# Mutating a minibinder against a Bacillaceae DUF1428 domain-containing protein

Target, the DUF1428 domain-containing protein: MYTTIYIYRVKRENVESFLDINEKASEIYLANGALEDNTYLADDISGDHGCSGLVDLIDIKDNEVVLFGQTVFRNKSHCEAVMKLVNDDEEINKLFNDMTEIIDLSKVVTASFIKAVN

Starting minibinder, 75 residues: HMTEAERAAERERLVRFARNNIGFIKEIRREAGDNPSEEQASQERSLMKRLGIVLRKLAAVGGEALAAEVLRELQ

A model of the two together, with the target as the first chain:
Amino acid sequence: MYTTIYIYRVKRENVESFLDINEKASEIYLANGALEDNTYLADDISGDHGCSGLVDLIDIKDNEVVLFGQTVFRNKSHCEAVMKLVNDDEEINKLFNDMTEIIDLSKVVTASFIKAVN
Amino acid sequence: HMTEAERAAERERLVRFARNNIGFIKEIRREAGDNPSEEQASQERSLMKRLGIVLRKLAAVGGEALAAEVLRELQ
């Protein structure tokens, strides 16, 4: 199992537009073979029980909402194949342009992970 | 409210999606052979479910015969 995660910081006035664009992009990922595509609103990111919070690691403005996104693949090879298909999709390119109008991509945190235990 | 040109383009796009999913399903089957792991079986079920959704959408935009033809490629 291979997963790519995203942490978004979205201005409150743009959250509805963000969710609409993201839902449409999600369907394209799933249609091209992604196993799952999930999006979550932040609930508790302040850190508890001796752990740091996300608020301690990234700069979150008062007018921003934090969201977590995750796309799940079989393995890295499957991820690469799906991403090649998605990146060639005309609708995804339009959605990407729409997204850049409402979020700053340089503020999106992304990382990829391999399942540690089979 | 879809034009016929838009419906034809959507049929082509949905056929590509279906074939991509079939390719990944065949990959799992090749890797698993006769004894798929629980993880491989779950992944195949997920892709099969997505394939079903795509084929239903294809039929809904005038591609019922295409959907049947593409599904046969899974053999």

The site centred on target residues L30, A31, N32, G33 and L35, together with a helical face formed by H78, A81, V82 and L85. Charged target residues bordered it, among them R74, E27, D89 and E91.

The binder covered this surface with two helices. On helix 1, F17, N20 and N21 met target A31 and N32, F24 lay against the helical face, and binder E27, I28 and E31 gathered around target R74. Helix 2 contributed E39, Q43, L47 and R50.

Every structure here was computed, and each effect on binding was estimated from the modelled interface rather than measured. Each candidate was made from, and compared with, the best design so far, called the template.

## Helix 1 near target N32 and D89

The first candidate carried F17->Y on helix 1, where the phenylalanine had rested against target A31 and N32. Computed binding went up. The tyrosine kept both contacts and added a hydrogen bond to target D89, while binder R13 lost its salt bridge to that aspartate. The hydroxyl probably let the ring reach a polar partner without giving up its packing. This candidate became the template.

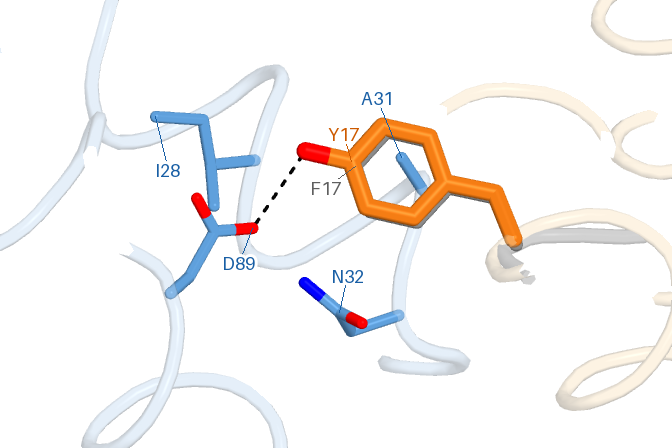
F17->Y beside target I28, A31, N32 and D89, with the old side chain in gray, the new one in orange and target residues in blue. Throughout, dashed lines are the polar contacts of just the one model drawn; a bond that most other predictions lack is treated as absent in the text.

Next, R16->E reversed the charge of a helix 1 residue that had no lasting contact with the target. Computed binding went down, and R16 was kept. The glutamate found no stable partner either, so direct contacts did not explain the drop. A negative charge may have been unfavorable at longer range, given the acidic target residues D89 and E91.

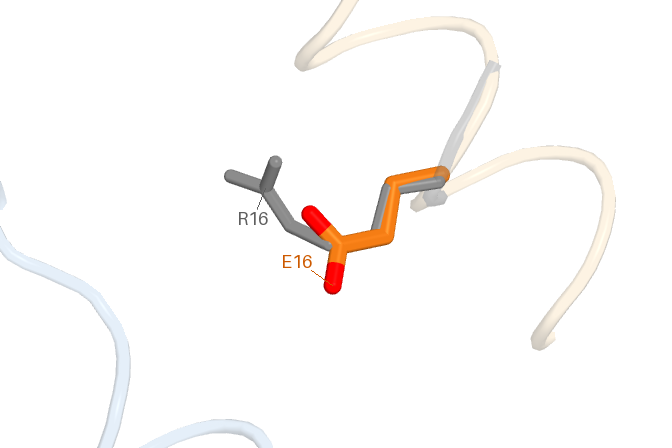
R16->E on the binder, with no target residue near enough to be drawn.

Y17->L replaced the ring that lay on target A31 and N32 and hydrogen-bonded to D89. The result was a large fall in computed binding, so the tyrosine stayed. Leucine still touched A31 and N32 but made no bond to D89. Binder N20 also lost its hydrogen bond to target N32, and binder R50 let go of target E27 and A31. A flat ring may have seated this part of the interface better than a branched aliphatic group.

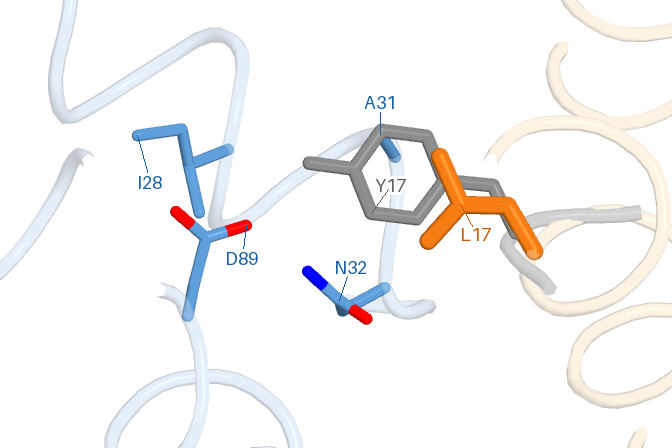
Y17->L with target I28, A31, N32 and D89.

## Helix 2 at target L35 and R74

On helix 2, Q43->V changed a glutamine that leaned on target L35 and R74 and formed a hydrogen bond with the arginine. This lowered computed binding, and the mutation was dropped. Valine touched both residues but could not make the hydrogen bond. Being short, nonpolar and branched close to the backbone, it probably suited neither the helix nor the charged neighbor.

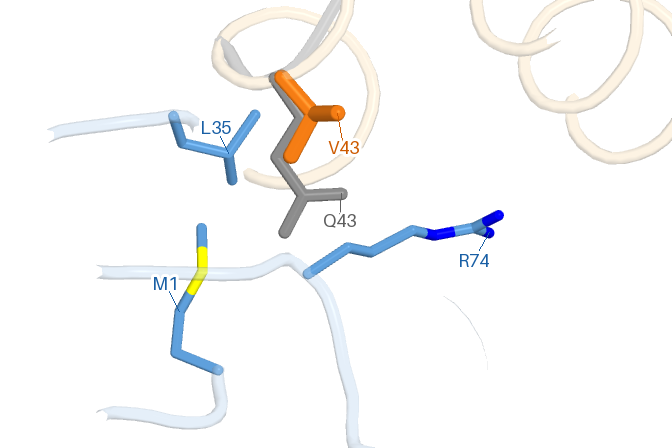
Q43->V near target M1, L35 and R74.

Q43->H placed histidine at the same contact with target L35 and R74. Computed binding held about level, and the template kept Q43. Histidine preserved the packing without the hydrogen bond, and binder E39 no longer touched target M1. Set beside the valine result, this suggested that side-chain reach or polarity mattered more than that particular bond.

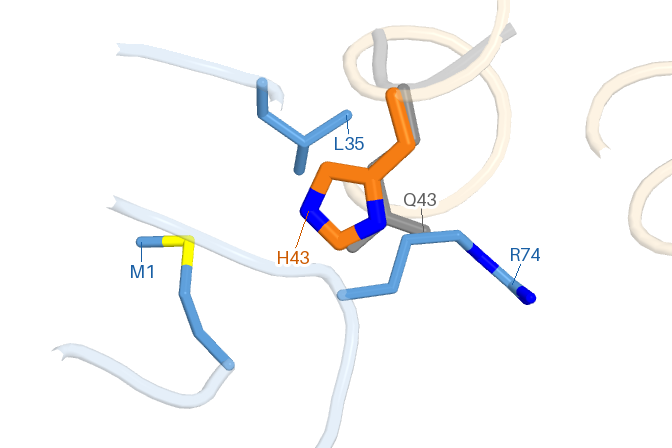
Q43->H near target M1, L35 and R74.

## The centre of the site and its borders

One candidate combined N21->L and E27->F on helix 1 with R50->L on helix 2. Binder N21 had hydrogen-bonded to the backbone of target A31, and binder E27 had paired with target R74. Binder R50 had formed a salt bridge with target E27 while lying across L30 and A31. Computed binding dropped sharply, and the candidate was discarded. It could not be placed reliably on the target, so its contacts were unknown. Exchanging several polar partners for hydrophobic ones may have been costly, but no single mutation could be blamed.

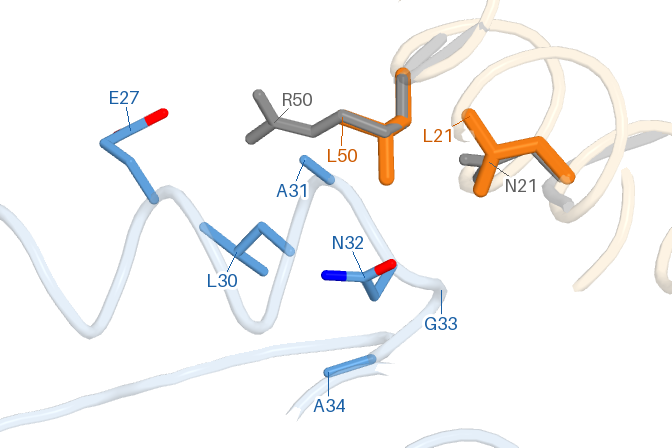
R50->L and N21->L overlaid on the template's pose, with target E27, L30, A31, N32, G33 and A34.

Another joined Y17->V and E31->I on helix 1 to E39->Q on helix 2. In the template, Y17 engaged target A31, N32 and D89, E31 paired with target R74, and E39 touched target M1. Again computed binding went far down, leaving the template as it was. The prediction gave no dependable arrangement of the complex. Loss of the ring at position 17 was a plausible contributor, given the leucine result, although this candidate did not isolate it.

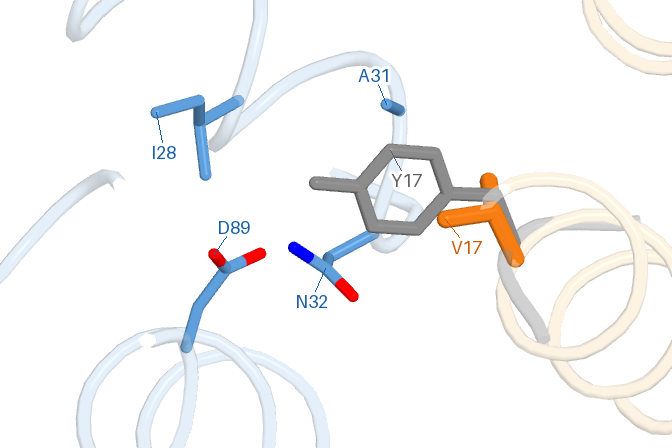
Y17->V overlaid on the template's pose, with target I28, A31, N32 and D89.

F24->E altered the helix 1 phenylalanine that sat among target G33, H78, A81, V82 and L85. Computed binding fell steeply, and F24 was retained. No trustworthy binding position emerged. The likely cause was that glutamate removed a broad nonpolar contact and offered a charge to a largely hydrophobic patch, where little could compensate for stripping away its water.

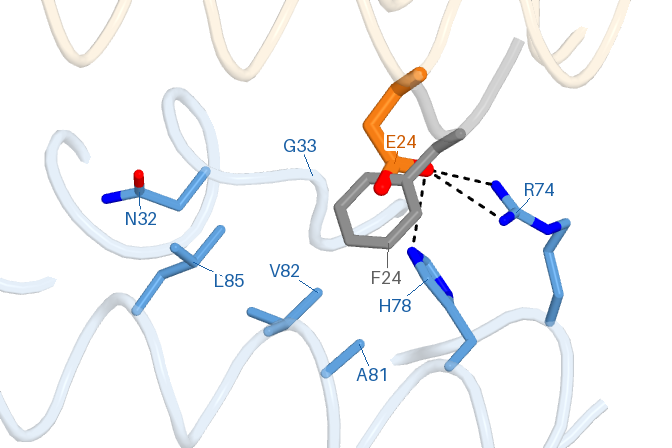
F24->E among target N32, G33, R74, H78, A81, V82 and L85.

## Polar contacts along helix 1

R13->K exchanged one basic residue for another at a position that only grazed target E91 in the template. There was little change in computed binding, and R13 remained. The lysine did form a salt bridge with E91. Ion pairs at the rim of an interface compete with water, which may have been why this one brought no clear gain.

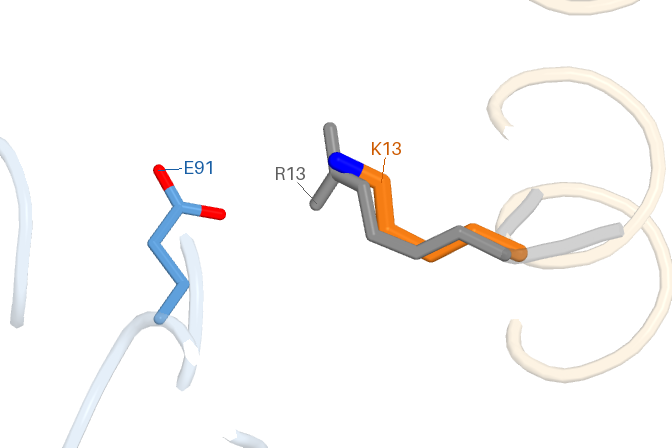
R13->K beside target E91.

Y17->R put a positive charge in place of the tyrosine that contacted target A31, N32 and D89. Computed binding went down by a wide margin, and the template was unchanged. Arginine made salt bridges with target D89 and E91 and still touched A31, but no longer lay against N32. Binder R50 lost target E27 and A31, binder V54 met A31, and binder E10 came close to the like-charged target E91. The new ion pairs apparently could not make up for the missing aromatic packing and the shifts around it.

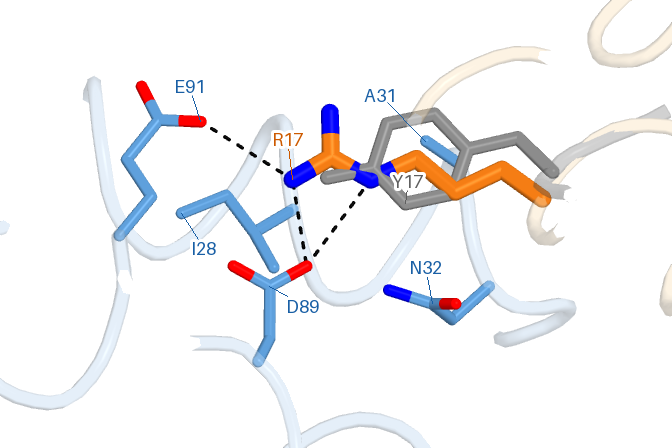
Y17->R with target I28, A31, N32, D89 and E91.

Farther along the helix, E31->N removed a glutamate that formed a salt bridge with target R74. Computed binding stayed roughly where it was, and the mutation was not carried forward. Asparagine only brushed R74. Elsewhere, binder R16 paired with target D89, Y17 reached target I28 and F24 reached target N32, while the hydrogen bonds from binder N21 and Q43 and the salt bridge from R50 disappeared. These changes may have offset one another, with binder E27 still supplying a counter-charge for R74.

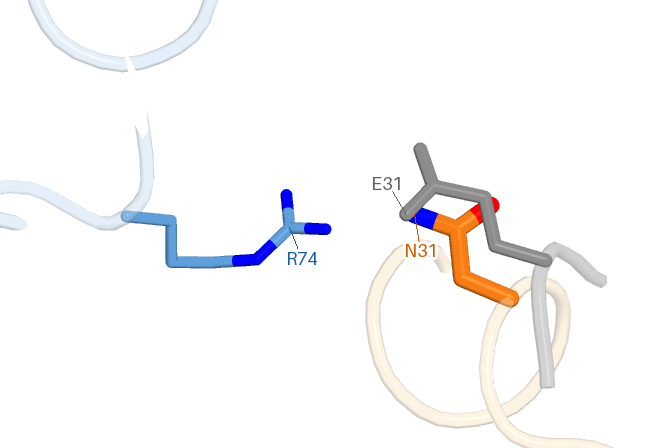
E31->N beside target R74.

N20->H changed an asparagine that hydrogen-bonded to target N32 and touched L85. Computed binding rose, and this candidate became the template, now carrying Y17 and H20. Histidine made the same contacts, so they alone did not account for the gain. Its ring may have covered L85 more fully while still providing a nitrogen for the hydrogen bond.

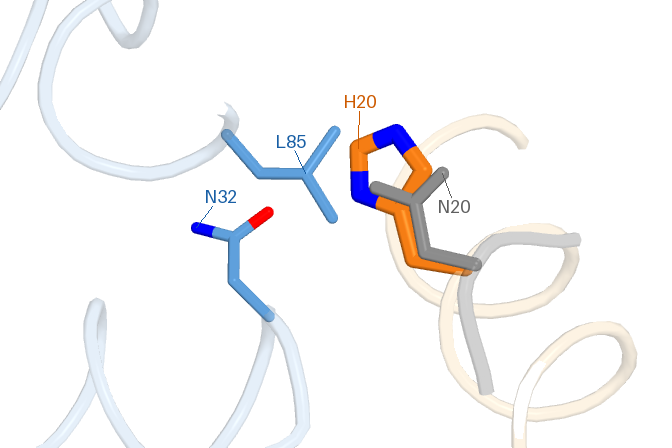
N20->H with target N32 and L85.

## Across the binding face

N21->L, F24->Y and E27->V were introduced together on helix 1. N21 had bonded to the backbone of target A31, F24 had covered the patch around target V82, and binder E27 had paired with target R74. A large decrease in computed binding followed, and none was adopted. The binder's placement was too uncertain to read contacts from. A hydroxyl may have fitted poorly on the hydrophobic patch, but its effect could not be separated from those of the other mutations.

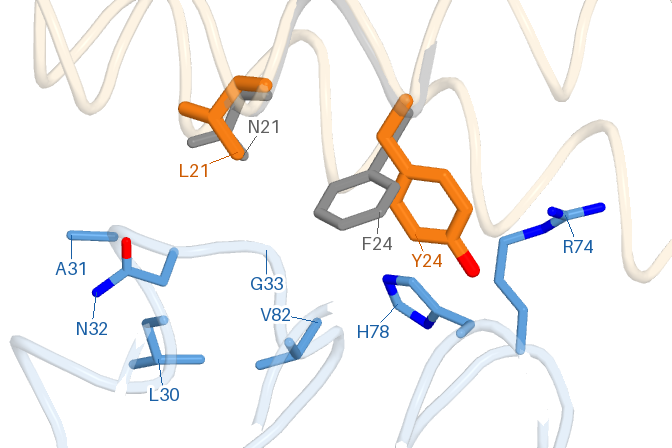
F24->Y and N21->L overlaid on the template's pose, with target L30, A31, N32, G33, R74, H78 and V82.

The next candidate carried R13->P, I28->L and E31->K, also on helix 1. R13 had touched target E91, while binder I28 lay against target R74 and E31 paired with its charge. Computed binding sank far below that of the template, which was kept. No reliable complex was predicted. Proline could have disrupted the helix and lysine could have repelled R74, though neither explanation was tested separately.

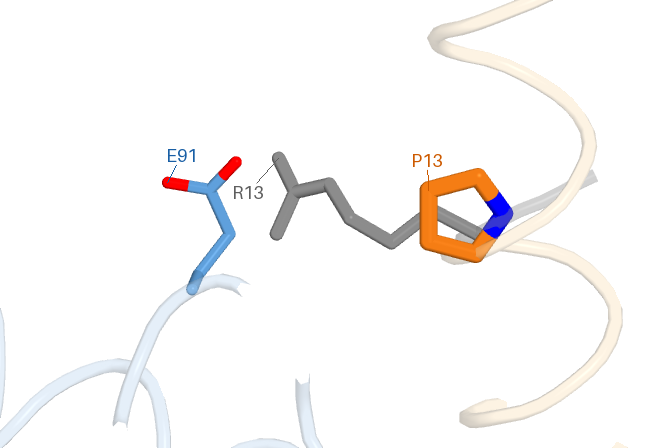
R13->P overlaid on the template's pose, beside target E91.

N21->L was then tried alone, removing the amide that hydrogen-bonded to the backbone of target A31. It sent computed binding sharply down, and the template stayed the same. With no credible placement of the binder, there were no contacts to explain the result. Leucine cannot make a side-chain hydrogen bond, and in this particular sequence it may have gained too little packing in exchange.

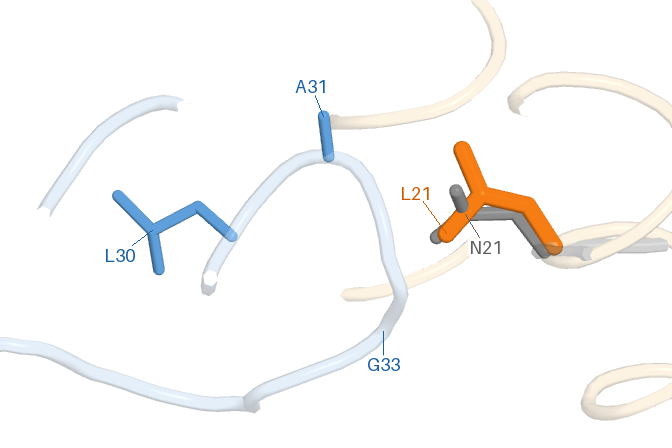
N21->L overlaid on the template's pose, with target L30, A31 and G33.

A further candidate combined N21->L with A41->R and S46->T on helix 2. N21 and S46 had hydrogen-bonded to the target backbone at A31 and L35, respectively, and A41 had no regular partner. Computed binding went up, and all three mutations entered the template. L21 now rested on target A31 and T46 on target L35, so packing replaced both hydrogen bonds. R41 made no persistent contact, and binder E39 lost touch with target M1. Since N21->L alone had been strongly unfavorable, one or both helix 2 mutations probably changed how the leucine was accommodated. Their individual shares remained unresolved.

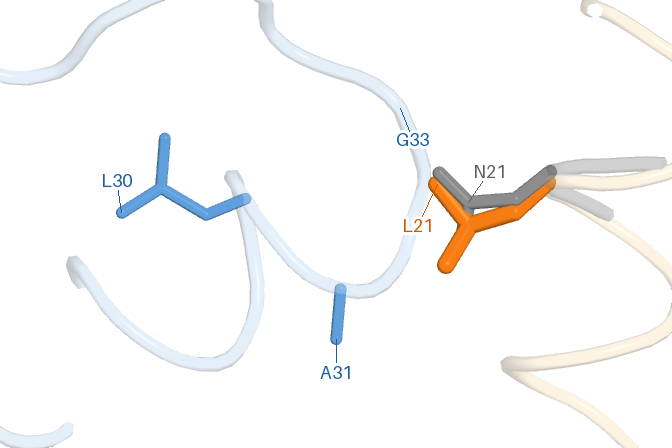
N21->L with target L30, A31 and G33.

F24->W and I28->K on helix 1 were combined with Q43->M on helix 2. F24 had occupied the patch around target V82, binder I28 had touched target R74, and Q43 had contacted both L35 and R74. Computed binding declined steeply, and the candidate was set aside. The model did not settle on a dependable position for it. Tryptophan may have been too bulky, or lysine unwelcome beside the arginine, but the combination left the cause open.

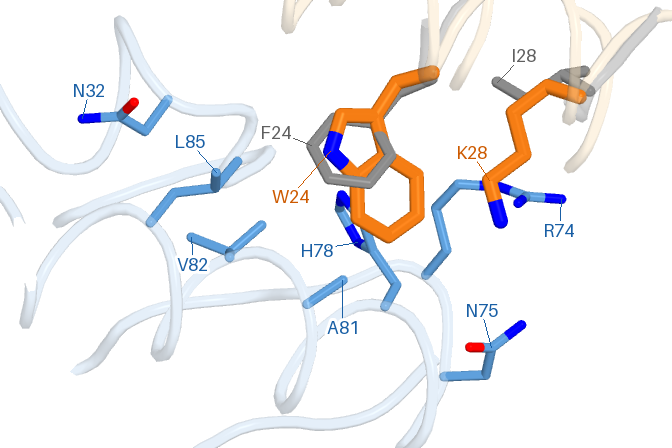
F24->W and I28->K overlaid on the template's pose, with target N32, R74, N75, H78, A81, V82 and L85.

## The whole interface

The best design carried F17->Y, N20->H, N21->L, A41->R and S46->T. Its computed binding was far above that of the starting design, and its interface was predicted with confidence.

Final minibinder: HMTEAERAAERERLVRYARHLIGFIKEIRREAGDNPSEEQRSQERTLMKRLGIVLRKLAAVGGEALAAEVLRELQ

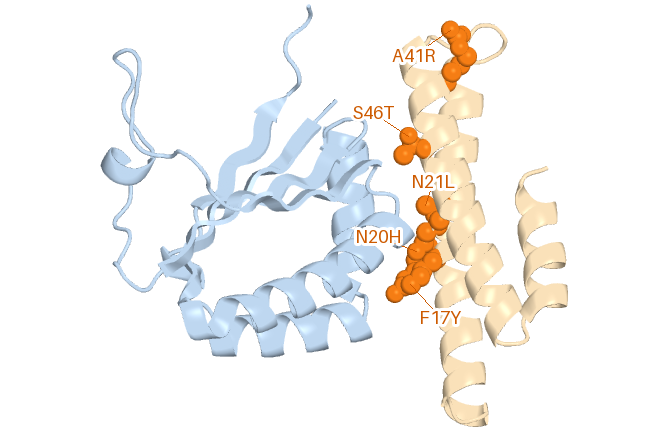
The final complex, with the target in pale blue, the binder in pale orange and side chains that differ from the start as orange spheres.

The predictions favored a row of rings on binder helix 1. Position 17 did best with tyrosine, which lay on target A31 and N32 and hydrogen-bonded to D89. Histidine at 20 spanned target N32 and L85, and phenylalanine at 24 covered target G33, H78, A81, V82 and L85. Leucine at 21 was favored only in the company of R41 and T46.

Around this core, the best model surrounded target R74 with the binder's acidic E27 and E31, nonpolar I28 and polar Q43, although asparagine at 31 and histidine at 43 were each tolerated. On helix 2, T46, L47 and R50 supplied packing along the target stretch from L30 to L35.

The predictions argued against leucine or arginine at binder position 17, glutamate at 16 or 24, and valine at 43. Larger rings at 24, proline at 13 and lysines near target R74 appeared only in unfavorable combinations, so the case against each was weaker. Overall, computed binding favored well-seated rings, and added salt bridges at the rim were not enough to raise it.